The starting design is a 90-residue minibinder aimed at a DUF6314 domain-containing protein from Magnetovibrio.

Target sequence: MGRSTQGAPLNVEDLYGFLEGTWQFERKVHDTLLGQEGDCIGVAQFYANGNTLNYEEEGELTMGEIVVSTERKYLYKFIAPSMAEVRFSDGRFFHVLDLTKGMVRVEHQCGDDTYHGVYRVVEPRMWLSVWRIIGPRKSQVITTRYLRVTAN

Starting binder: MENFKVEFPNEEKKKRLAREIVEELEAFIDFLAGMDEKGPYKLKLRIKLKDENGEPEVKVTLDVDKENSIDIFIEALKELVEYLRGVVEE

In silico complex, binder last:
């Protein structure tokens, strides 16, 4: 994975400060069972609330003639400046995020489905996530590229 | 039933458009069934079918009122497919 990628990942010691604010994202969803792809473009925001960043995203997913407006929420609960517990909006635990080495591999099990995630900080204003979801009826790769929106 | 609305341009095109939309929706339902279920989604659908002039040919919207899992949205989509199949059979 990523052998021809540009540059080494950037270490993040202040994850809260790095994430807080507004990001544009581009997401590709590749379903390897069905041979189908969807593209999603949108905006994600991390809102400060004490030692939590409330994550909210809005996007448009397109597959063929179908267009779907999407909204998703997560909670990033910080247990140290460099480390957050990522939780679903209902509070269930998802995974830990620690980007002190600029990259991290994470896993989550949901029933018979396994989620393998990789996060990578490419530049001070750009980070990526790649999720591979594998289960009895699922085989998808979801790649998201986040680019910080410049405040003017 | 209140989750969707369909406005066809005229009766002549109705069956053909319904058939085309069913094909698109069935492919999309299969795609959603394989998607990440990492938490609740809020989803609102519209369809971008265009006539020979590039203008929207049919208006289809589907909106589920609350944050839902993908499987709840899929059930709403299946109801829309069922309605459209009825149009095809007329």
């Amino acid at each position: 994975m990523g052998r021809s990628t540009q540059g080494a990942p950037l270490n993040v010691e202040d994850l809260y400060g790095f994430l807080e604010g507004t990001w544009q994202f581009e997401r590709k969803v590749h379903d390897t069972l069905l041979g189908q792809e969807g593209d999603c473009i949108g905006v994600a925001q991390f809102y400060a609330n004490g030692n939590t960043l409330n994550y909210e995203e809005e996007g448009e997913l397109t597959m063929g003639e179908i267009v779907v407006s999407t909204e998703r929420k997560y909670l990033y609960k910080f247990i140290a400046p460099s480390m957050a517990e990522v939780r679903f909006s209902d509070g269930r635990f998802f995974h830990v995020l620690d980007l002190t080495k600029g990259m991290v591999r994470v896993e989550h099990q949901c029933g018979d489905d396994t989620y393998h995630g990789v996060y990578r900080v490419v530049e001070p204003r750009m980070w990526l996530s790649v999720w591979r979801i594998i289960g009895p009826r699922k085989s998808q790769v979801i790649t998201t590229r986040y680019l910080r929106v410049t405040a003017n | 039933m209140e989750n969707f609305k369909v406005e066809f341009p005229n009766e002549e095109k109705k069956k053909r458009l319904a058939r085309e939309i069913v094909e698109e929706l069935e492919a999309f339902i299969d795609f959603l069934a394989g998607m990440d279920e990492k938490g609740p989604y809020k989803l609102k659908l519209r369809i971008k079918l265009k006539d020979e002039n590039g203008e929207p040919e049919v208006k289809v919207t589907l909106d589920v009122d609350k944050e839902n899992s993908i499987d709840i949205f899929i059930e709403a989509l299946k109801e829309l497919v069922e309605y459209l199949r009825g149009v095809v059979e007329e």

The binder's second strand lies along the target's stretch from E65 to E71, paired with it through backbone hydrogen bonds. Its first helix rests alongside, placing the binder's F28 and F31 against a largely nonpolar patch that includes the target's V29, L61, M63, I66 and V68. A binder loop connects that helix to the strand.

All the structures and binding effects here are computed estimates, and it would take experiments to confirm them. Each mutant is compared with its parent, the highest-ranking design up to that point.

## Mutant 1: position 43

The change is L to Y at position 43, where the binder's strand rests against the target's V68 and T70. The mutant ranks level with the parent and is set aside. Tyrosine reaches the same residues as leucine, which suggests room for a larger side chain but little reward for one.

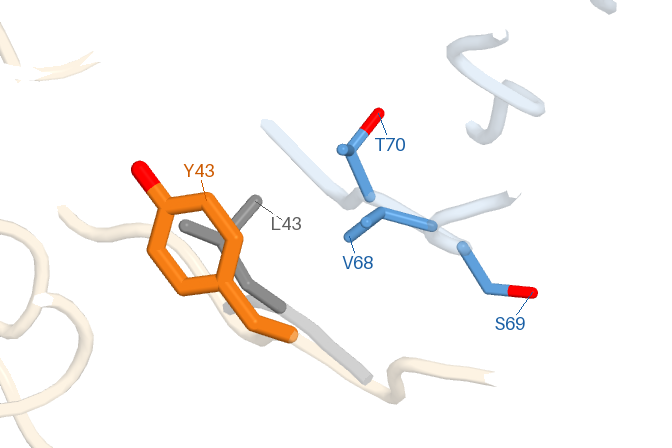
L to Y at binder position 43 near the target's V68, S69 and T70, with the old side chain gray, the new one orange and target residues blue. Throughout, dashed lines are the polar contacts of just the one model drawn; the text follows the consensus of the predictions, so the two can differ.

## Mutant 2: positions 31 and 41

This mutant combines F to K at position 31 with Y to H at position 41. In the parent, F31 lies against the target's V29, D31 and M63, and its backbone hydrogen-bonds to Q140. The binder's Y41 leans on and hydrogen-bonds to the target's R72.

The pair is predicted to be very harmful and is dropped. The binder can no longer be placed reliably on the target. Putting a charge into a greasy patch is a plausible cause, though the histidine may share the blame.

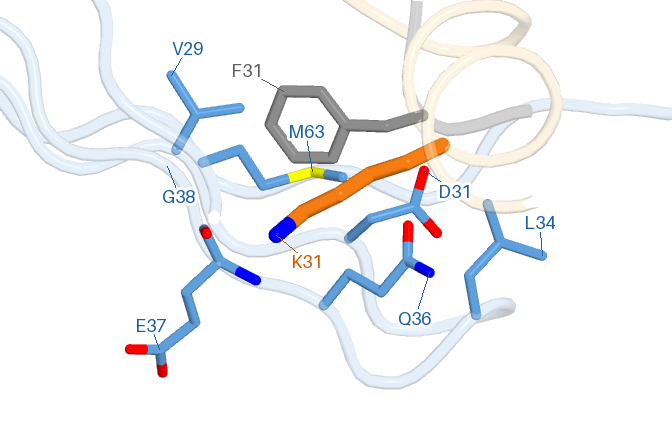
F to K at position 31, overlaid on the parent's pose, near the target's V29, D31 and M63.

## Mutant 3: positions 31 and 34

Next come F to Q at position 31 and G to L at position 34, both in the helix. F31 has the contacts just described, while the binder's G34 only grazes the target's D31, R137, K138 and Q140.

This mutant ranks far lower, so the parent stays. Its position on the target is too uncertain to read contacts from. Glutamine may be a poor substitute for the nonpolar ring, or leucine may crowd a space that glycine leaves open.

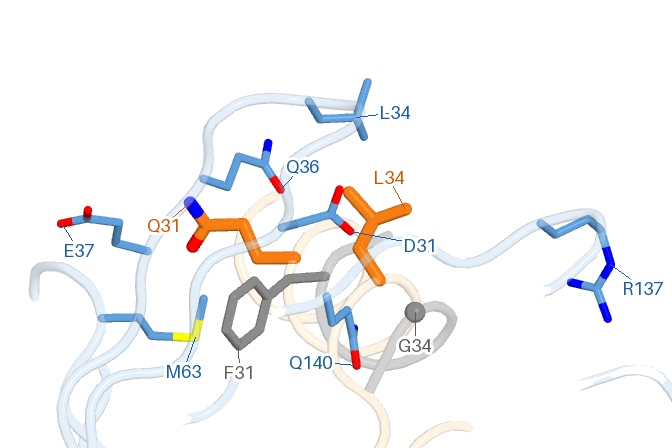
F to Q at position 31 and G to L at position 34, near the target's D31, M63, R137 and Q140.

## Mutant 4: positions 24 and 45

The changes are E to S at position 24 and L to H at position 45. The helix residue E24 touches the target's E65 and I66 and hydrogen-bonds to the E65 backbone. On the binder's strand, L45 sits against the target's I66 and V68.

Together they are expected to hurt, and neither is kept. Serine retains only I66, histidine finds no lasting partner, and the binder's R46 and K48 lose their backbone bonds to the target. A polar ring at position 45 may unsettle the strand pairing, although its effect cannot be separated from the serine's.

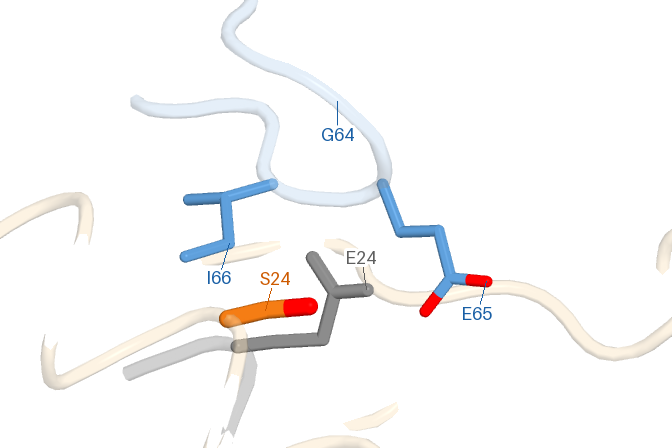
E to S at position 24, beside the target's G64, E65 and I66.

## Mutant 5: position 46

Here the change is R to K at position 46. The arginine forms a salt bridge with the target's E60, and meets V67 through both side-chain contact and a backbone hydrogen bond.

The swap is predicted to be harmless but no improvement, so R46 remains. Lysine keeps only the backbone bond, and a few contacts with the target's E65 and I66 fade elsewhere. The salt bridge appears to be dispensable.

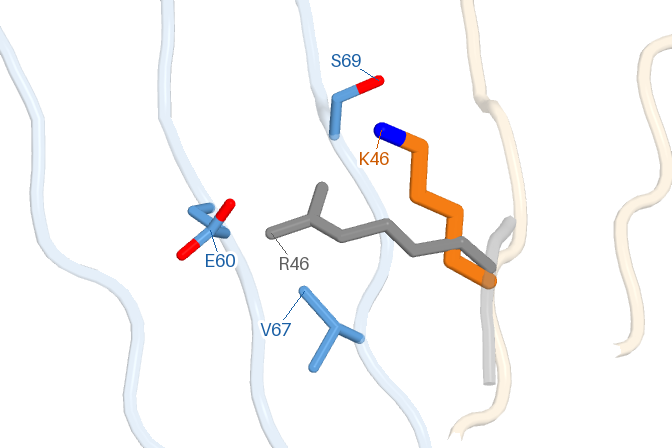
R to K at position 46, with the target's E60, V67 and S69.

## Mutant 6: position 38

In the binder's loop, the change is K to E at position 38. The lysine has no consistent contact with the target.

The mutant ranks higher and becomes the parent. Glutamate forms a salt bridge with the target's R92 and nestles against F88, C110 and Y115. Reversing the charge probably lets the loop enter a site where the arginine would repel a lysine.

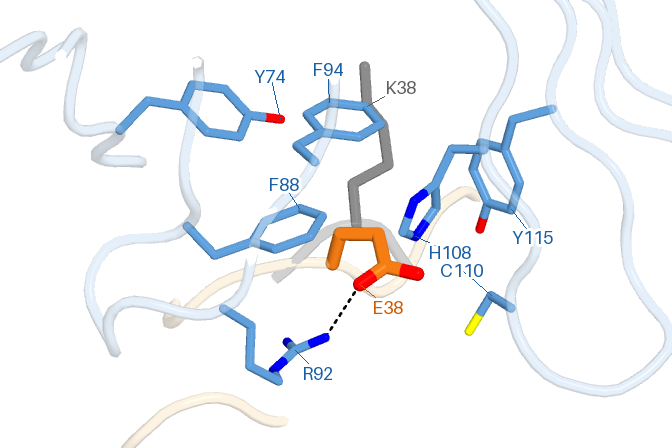
K to E at position 38, among the target's F88, R92, C110 and Y115.

## Mutant 7: position 41

This mutant carries Y to W at position 41, replacing the ring that rests on and hydrogen-bonds to the target's R72. The effect is computed to be neutral, and the parent is unchanged.

Tryptophan gives up the hydrogen bond but touches the target's T70 as well as R72, while the backbone of the binder's E38 gains a bond to R72. Either ring seems able to lie against the arginine.

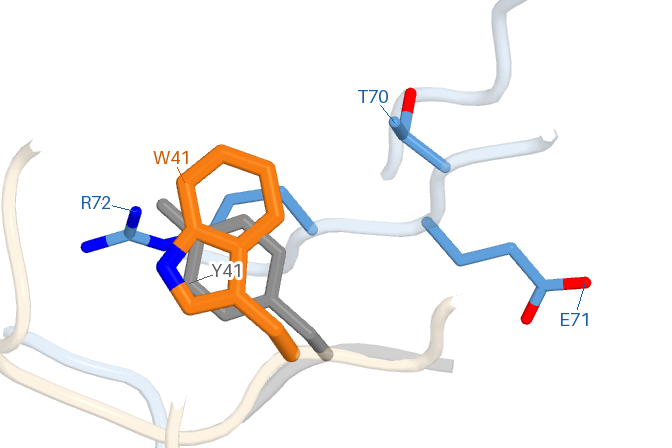
Y to W at position 41, next to the target's T70, E71 and R72.

## Mutant 8: position 28

The change is F to L at position 28, where the helix covers the target's L61, M63, I66 and V68. The ranking hardly moves, and phenylalanine stays.

Leucine reaches only I66 and V68, and the binder's L45 loses touch with those same residues. The contacts alone do not explain why this thinner coverage costs so little.

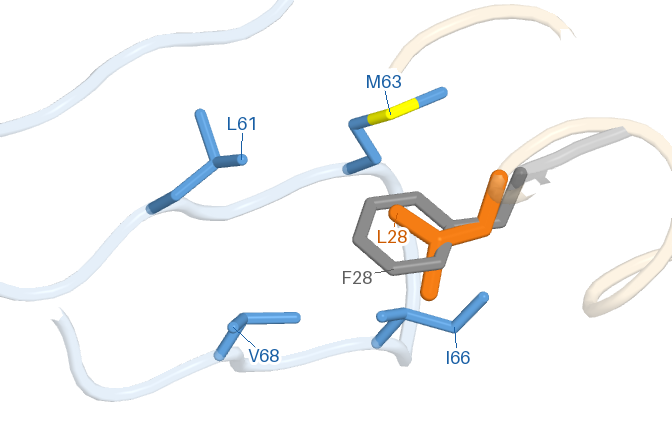
F to L at position 28, facing the target's L61, M63, I66 and V68.

## Mutant 9: positions 28 and 46

Now F to I at position 28 is paired with R to H at position 46. F28 spans the nonpolar patch, and R46 engages the target's E60 and V67.

The combination is computed to be unfavorable and is discarded. Isoleucine touches only the target's M63 and I66, histidine keeps just the backbone bond to V67, and the binder's Y41 loses its hydrogen bond to R72. Each position has tolerated a different substitution, so the cost may come from these particular shapes or from trimming both at once.

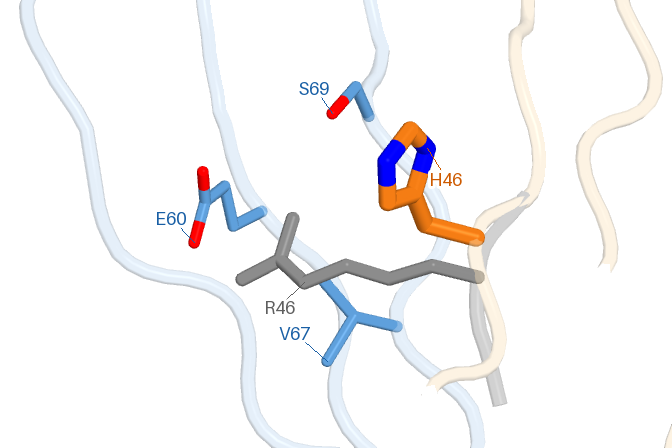
R to H at position 46, with the target's E60, V67 and S69.

## Mutant 10: positions 36 and 49

The changes are D to M at position 36 and L to A at position 49. In the parent, the loop residue D36 makes a salt bridge with the target's R72 and both touches and hydrogen-bonds to Y115. The binder's L49 rests against the target's E65.

The pair is predicted to be helpful, and both changes carry forward. Methionine merely brushes Y115, alanine only grazes E65, and the binder's I47 now touches E65. These contacts do not account for the gain, and neither change can claim it alone.

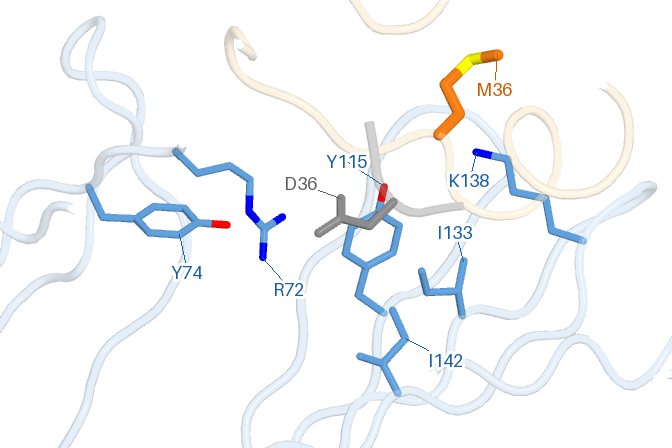
D to M at position 36, near the target's R72, Y74 and Y115.

## Mutant 11: positions 31 and 48

This mutant has F to T at position 31 and K to W at position 48. F31 now contacts the target's V29, D31, Q36, E37, G38 and M63. The binder's K48 touches the target's V67 and shares a backbone bond with E65.

It ranks lower than the parent and goes no further. Threonine keeps only M63 and the backbone bond to Q140, while tryptophan hardly reaches E65. Threonine is probably too small to replace the ring, though the loss at the strand's end could also matter.

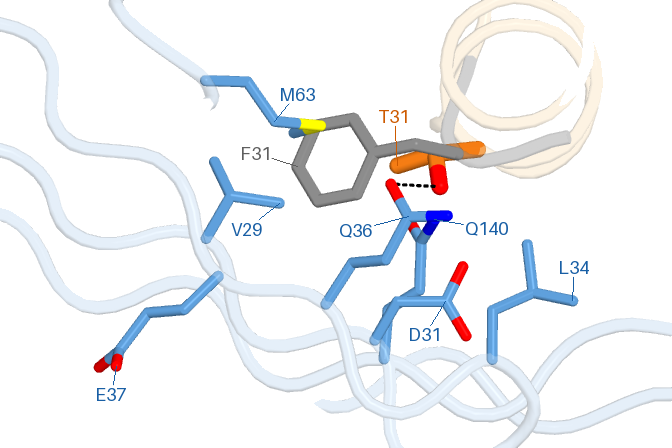
F to T at position 31, near the target's V29, D31, Q36 and M63.

## Mutant 12: position 38

The change is E to R at position 38. The glutamate sits among the target's F88, R92, H108 and C110, with a salt bridge to R92 and a hydrogen bond to H108.

This is expected to hurt badly, and E38 is retained. Arginine, like the original lysine, makes no stable contact with the target. A positive charge near R92 is the likely problem for both.

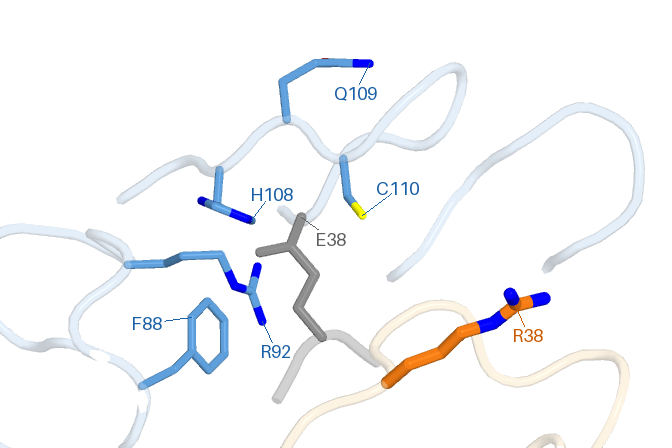
E to R at position 38, with the target's F88, R92, H108 and C110.

## Mutant 13: positions 31 and 38

Here F to M at position 31 joins E to L at position 38. The parent's F31 covers the area around the target's V29 and M63, and its E38 bonds to R92 and H108.

The result is computed to be unfavorable, so the parent stands. Methionine keeps the target's V29, G38 and M63 and adds L61, but loses D31, Q36 and E37. Leucine shifts to the target's F94, Y115 and W131, with a backbone bond to Y74. These nonpolar contacts may not repay the lost salt bridge, although either change could be responsible.

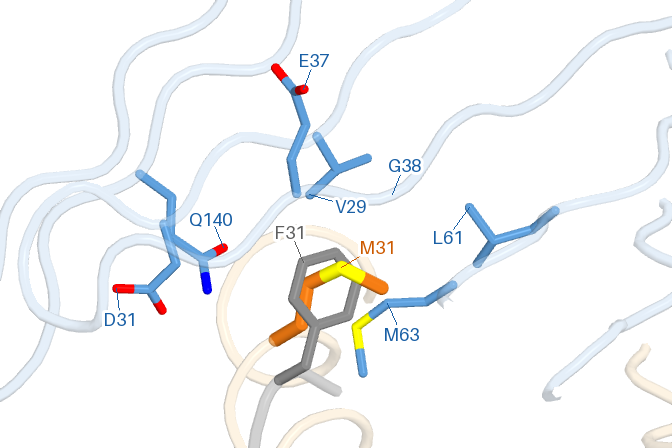
F to M at position 31, near the target's V29, G38, L61 and M63.

## Mutant 14: position 40

The change is P to E at position 40, a loop residue that only skims the target's S89. The mutant ranks higher and takes over as parent.

Glutamate itself makes just glancing contact with the target's E71, R72, K73 and S89. Elsewhere, the binder's M36 gains the target's F88, and the binder's E37 reaches K138. Removing proline may let the loop settle, and a negative charge may suit the basic residues nearby.

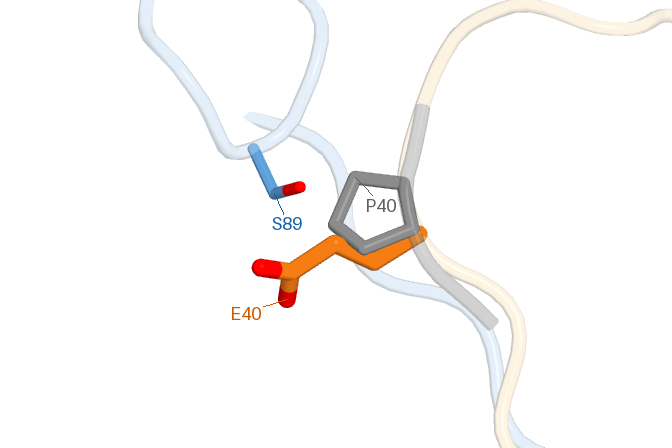
P to E at position 40, near the target's S89.

## Mutant 15: positions 41 and 48

Y to W at position 41 returns, this time with K to N at position 48. Y41 still lies against and hydrogen-bonds to the target's R72, while K48 now only grazes the target's E65.

The pair is expected to help, and the mutant becomes the parent. Tryptophan rests on R72 without the hydrogen bond, and asparagine remains on the fringe of E65. The contacts offer no clear reason for the gain.

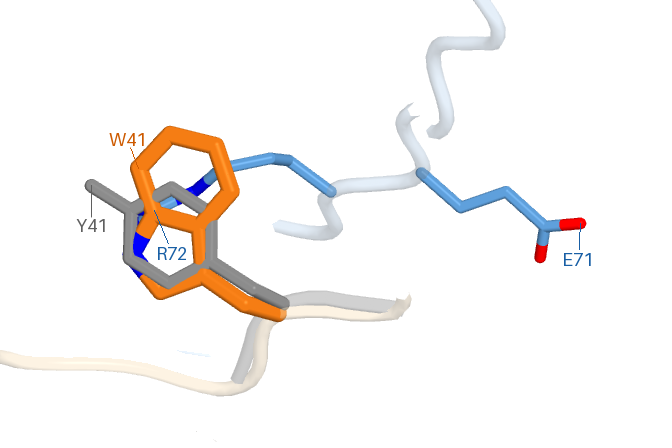
Y to W at position 41, beside the target's E71 and R72.

## Mutant 16: position 41

The change is W to Y at position 41, restoring the original ring against the target's R72 while keeping the binder's N48. The two designs rank about equally, and tryptophan stays.

Tyrosine recovers its hydrogen bond to R72. Since the choice of ring again makes little difference, the previous gain probably owes more to the asparagine.

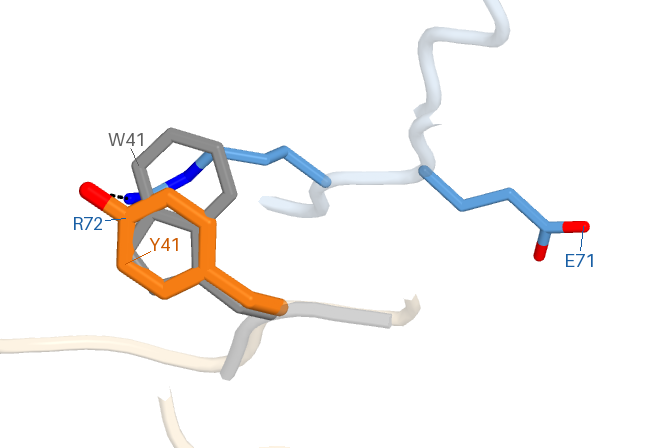
W to Y at position 41, beside the target's E71 and R72.

## Mutant 17: position 36

This mutant carries M to Q at position 36, where methionine now lies against the target's F88, F94 and Y115. The change is predicted to be neutral and is not adopted.

Glutamine keeps F88 and Y115, loses F94, and hydrogen-bonds to the target's R72 and Y74. The site appears to accept polar bonds in exchange for some nonpolar contact.

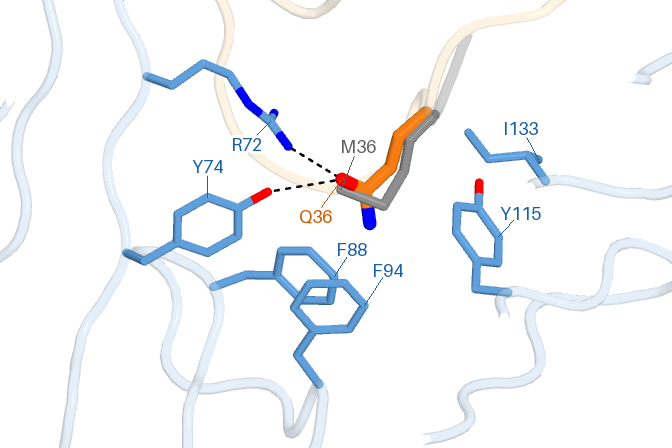
M to Q at position 36, among the target's R72, Y74, F88, F94 and Y115.

## What the target wants

The best design is mutant 15, which ranks far higher than the start and has a confidently modelled interface. It carries D to M at position 36, K to E at 38, P to E at 40, Y to W at 41, K to N at 48 and L to A at 49.

Final binder: MENFKVEFPNEEKKKRLAREIVEELEAFIDFLAGMMEEGEWKLKLRINAKDENGEPEVKVTLDVDKENSIDIFIEALKELVEYLRGVVEE

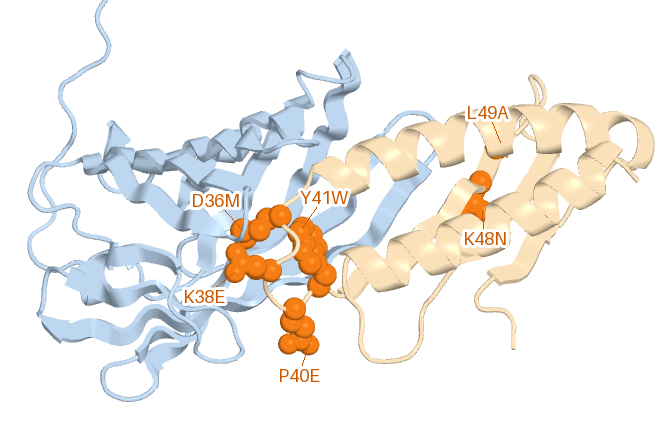
The final complex, with the target pale blue, the binder pale orange and side chains that differ from the start shown as orange spheres.

The predictions favor a binder that pairs its strand with the target's V67 to E71 and covers the neighboring greasy patch with nonpolar side chains at positions 28, 31, 43 and 45. Leucine can serve at 28 and tyrosine at 43. Phenylalanine looks safest at 31, since every mutant replacing it ranks lower, though each also carries another change. Arginine or lysine will do at 46.

In the binder's loop, the clearest computed preference is glutamate at 38, facing the target's R92 and H108. Glutamate is also favored over proline at 40. Position 41 accepts either tyrosine or tryptophan against the target's R72, and 36 takes methionine or glutamine. The main thing to avoid is a positive charge at 38. More tentatively, the predictions argue against small or polar residues at 31 and histidine at 45.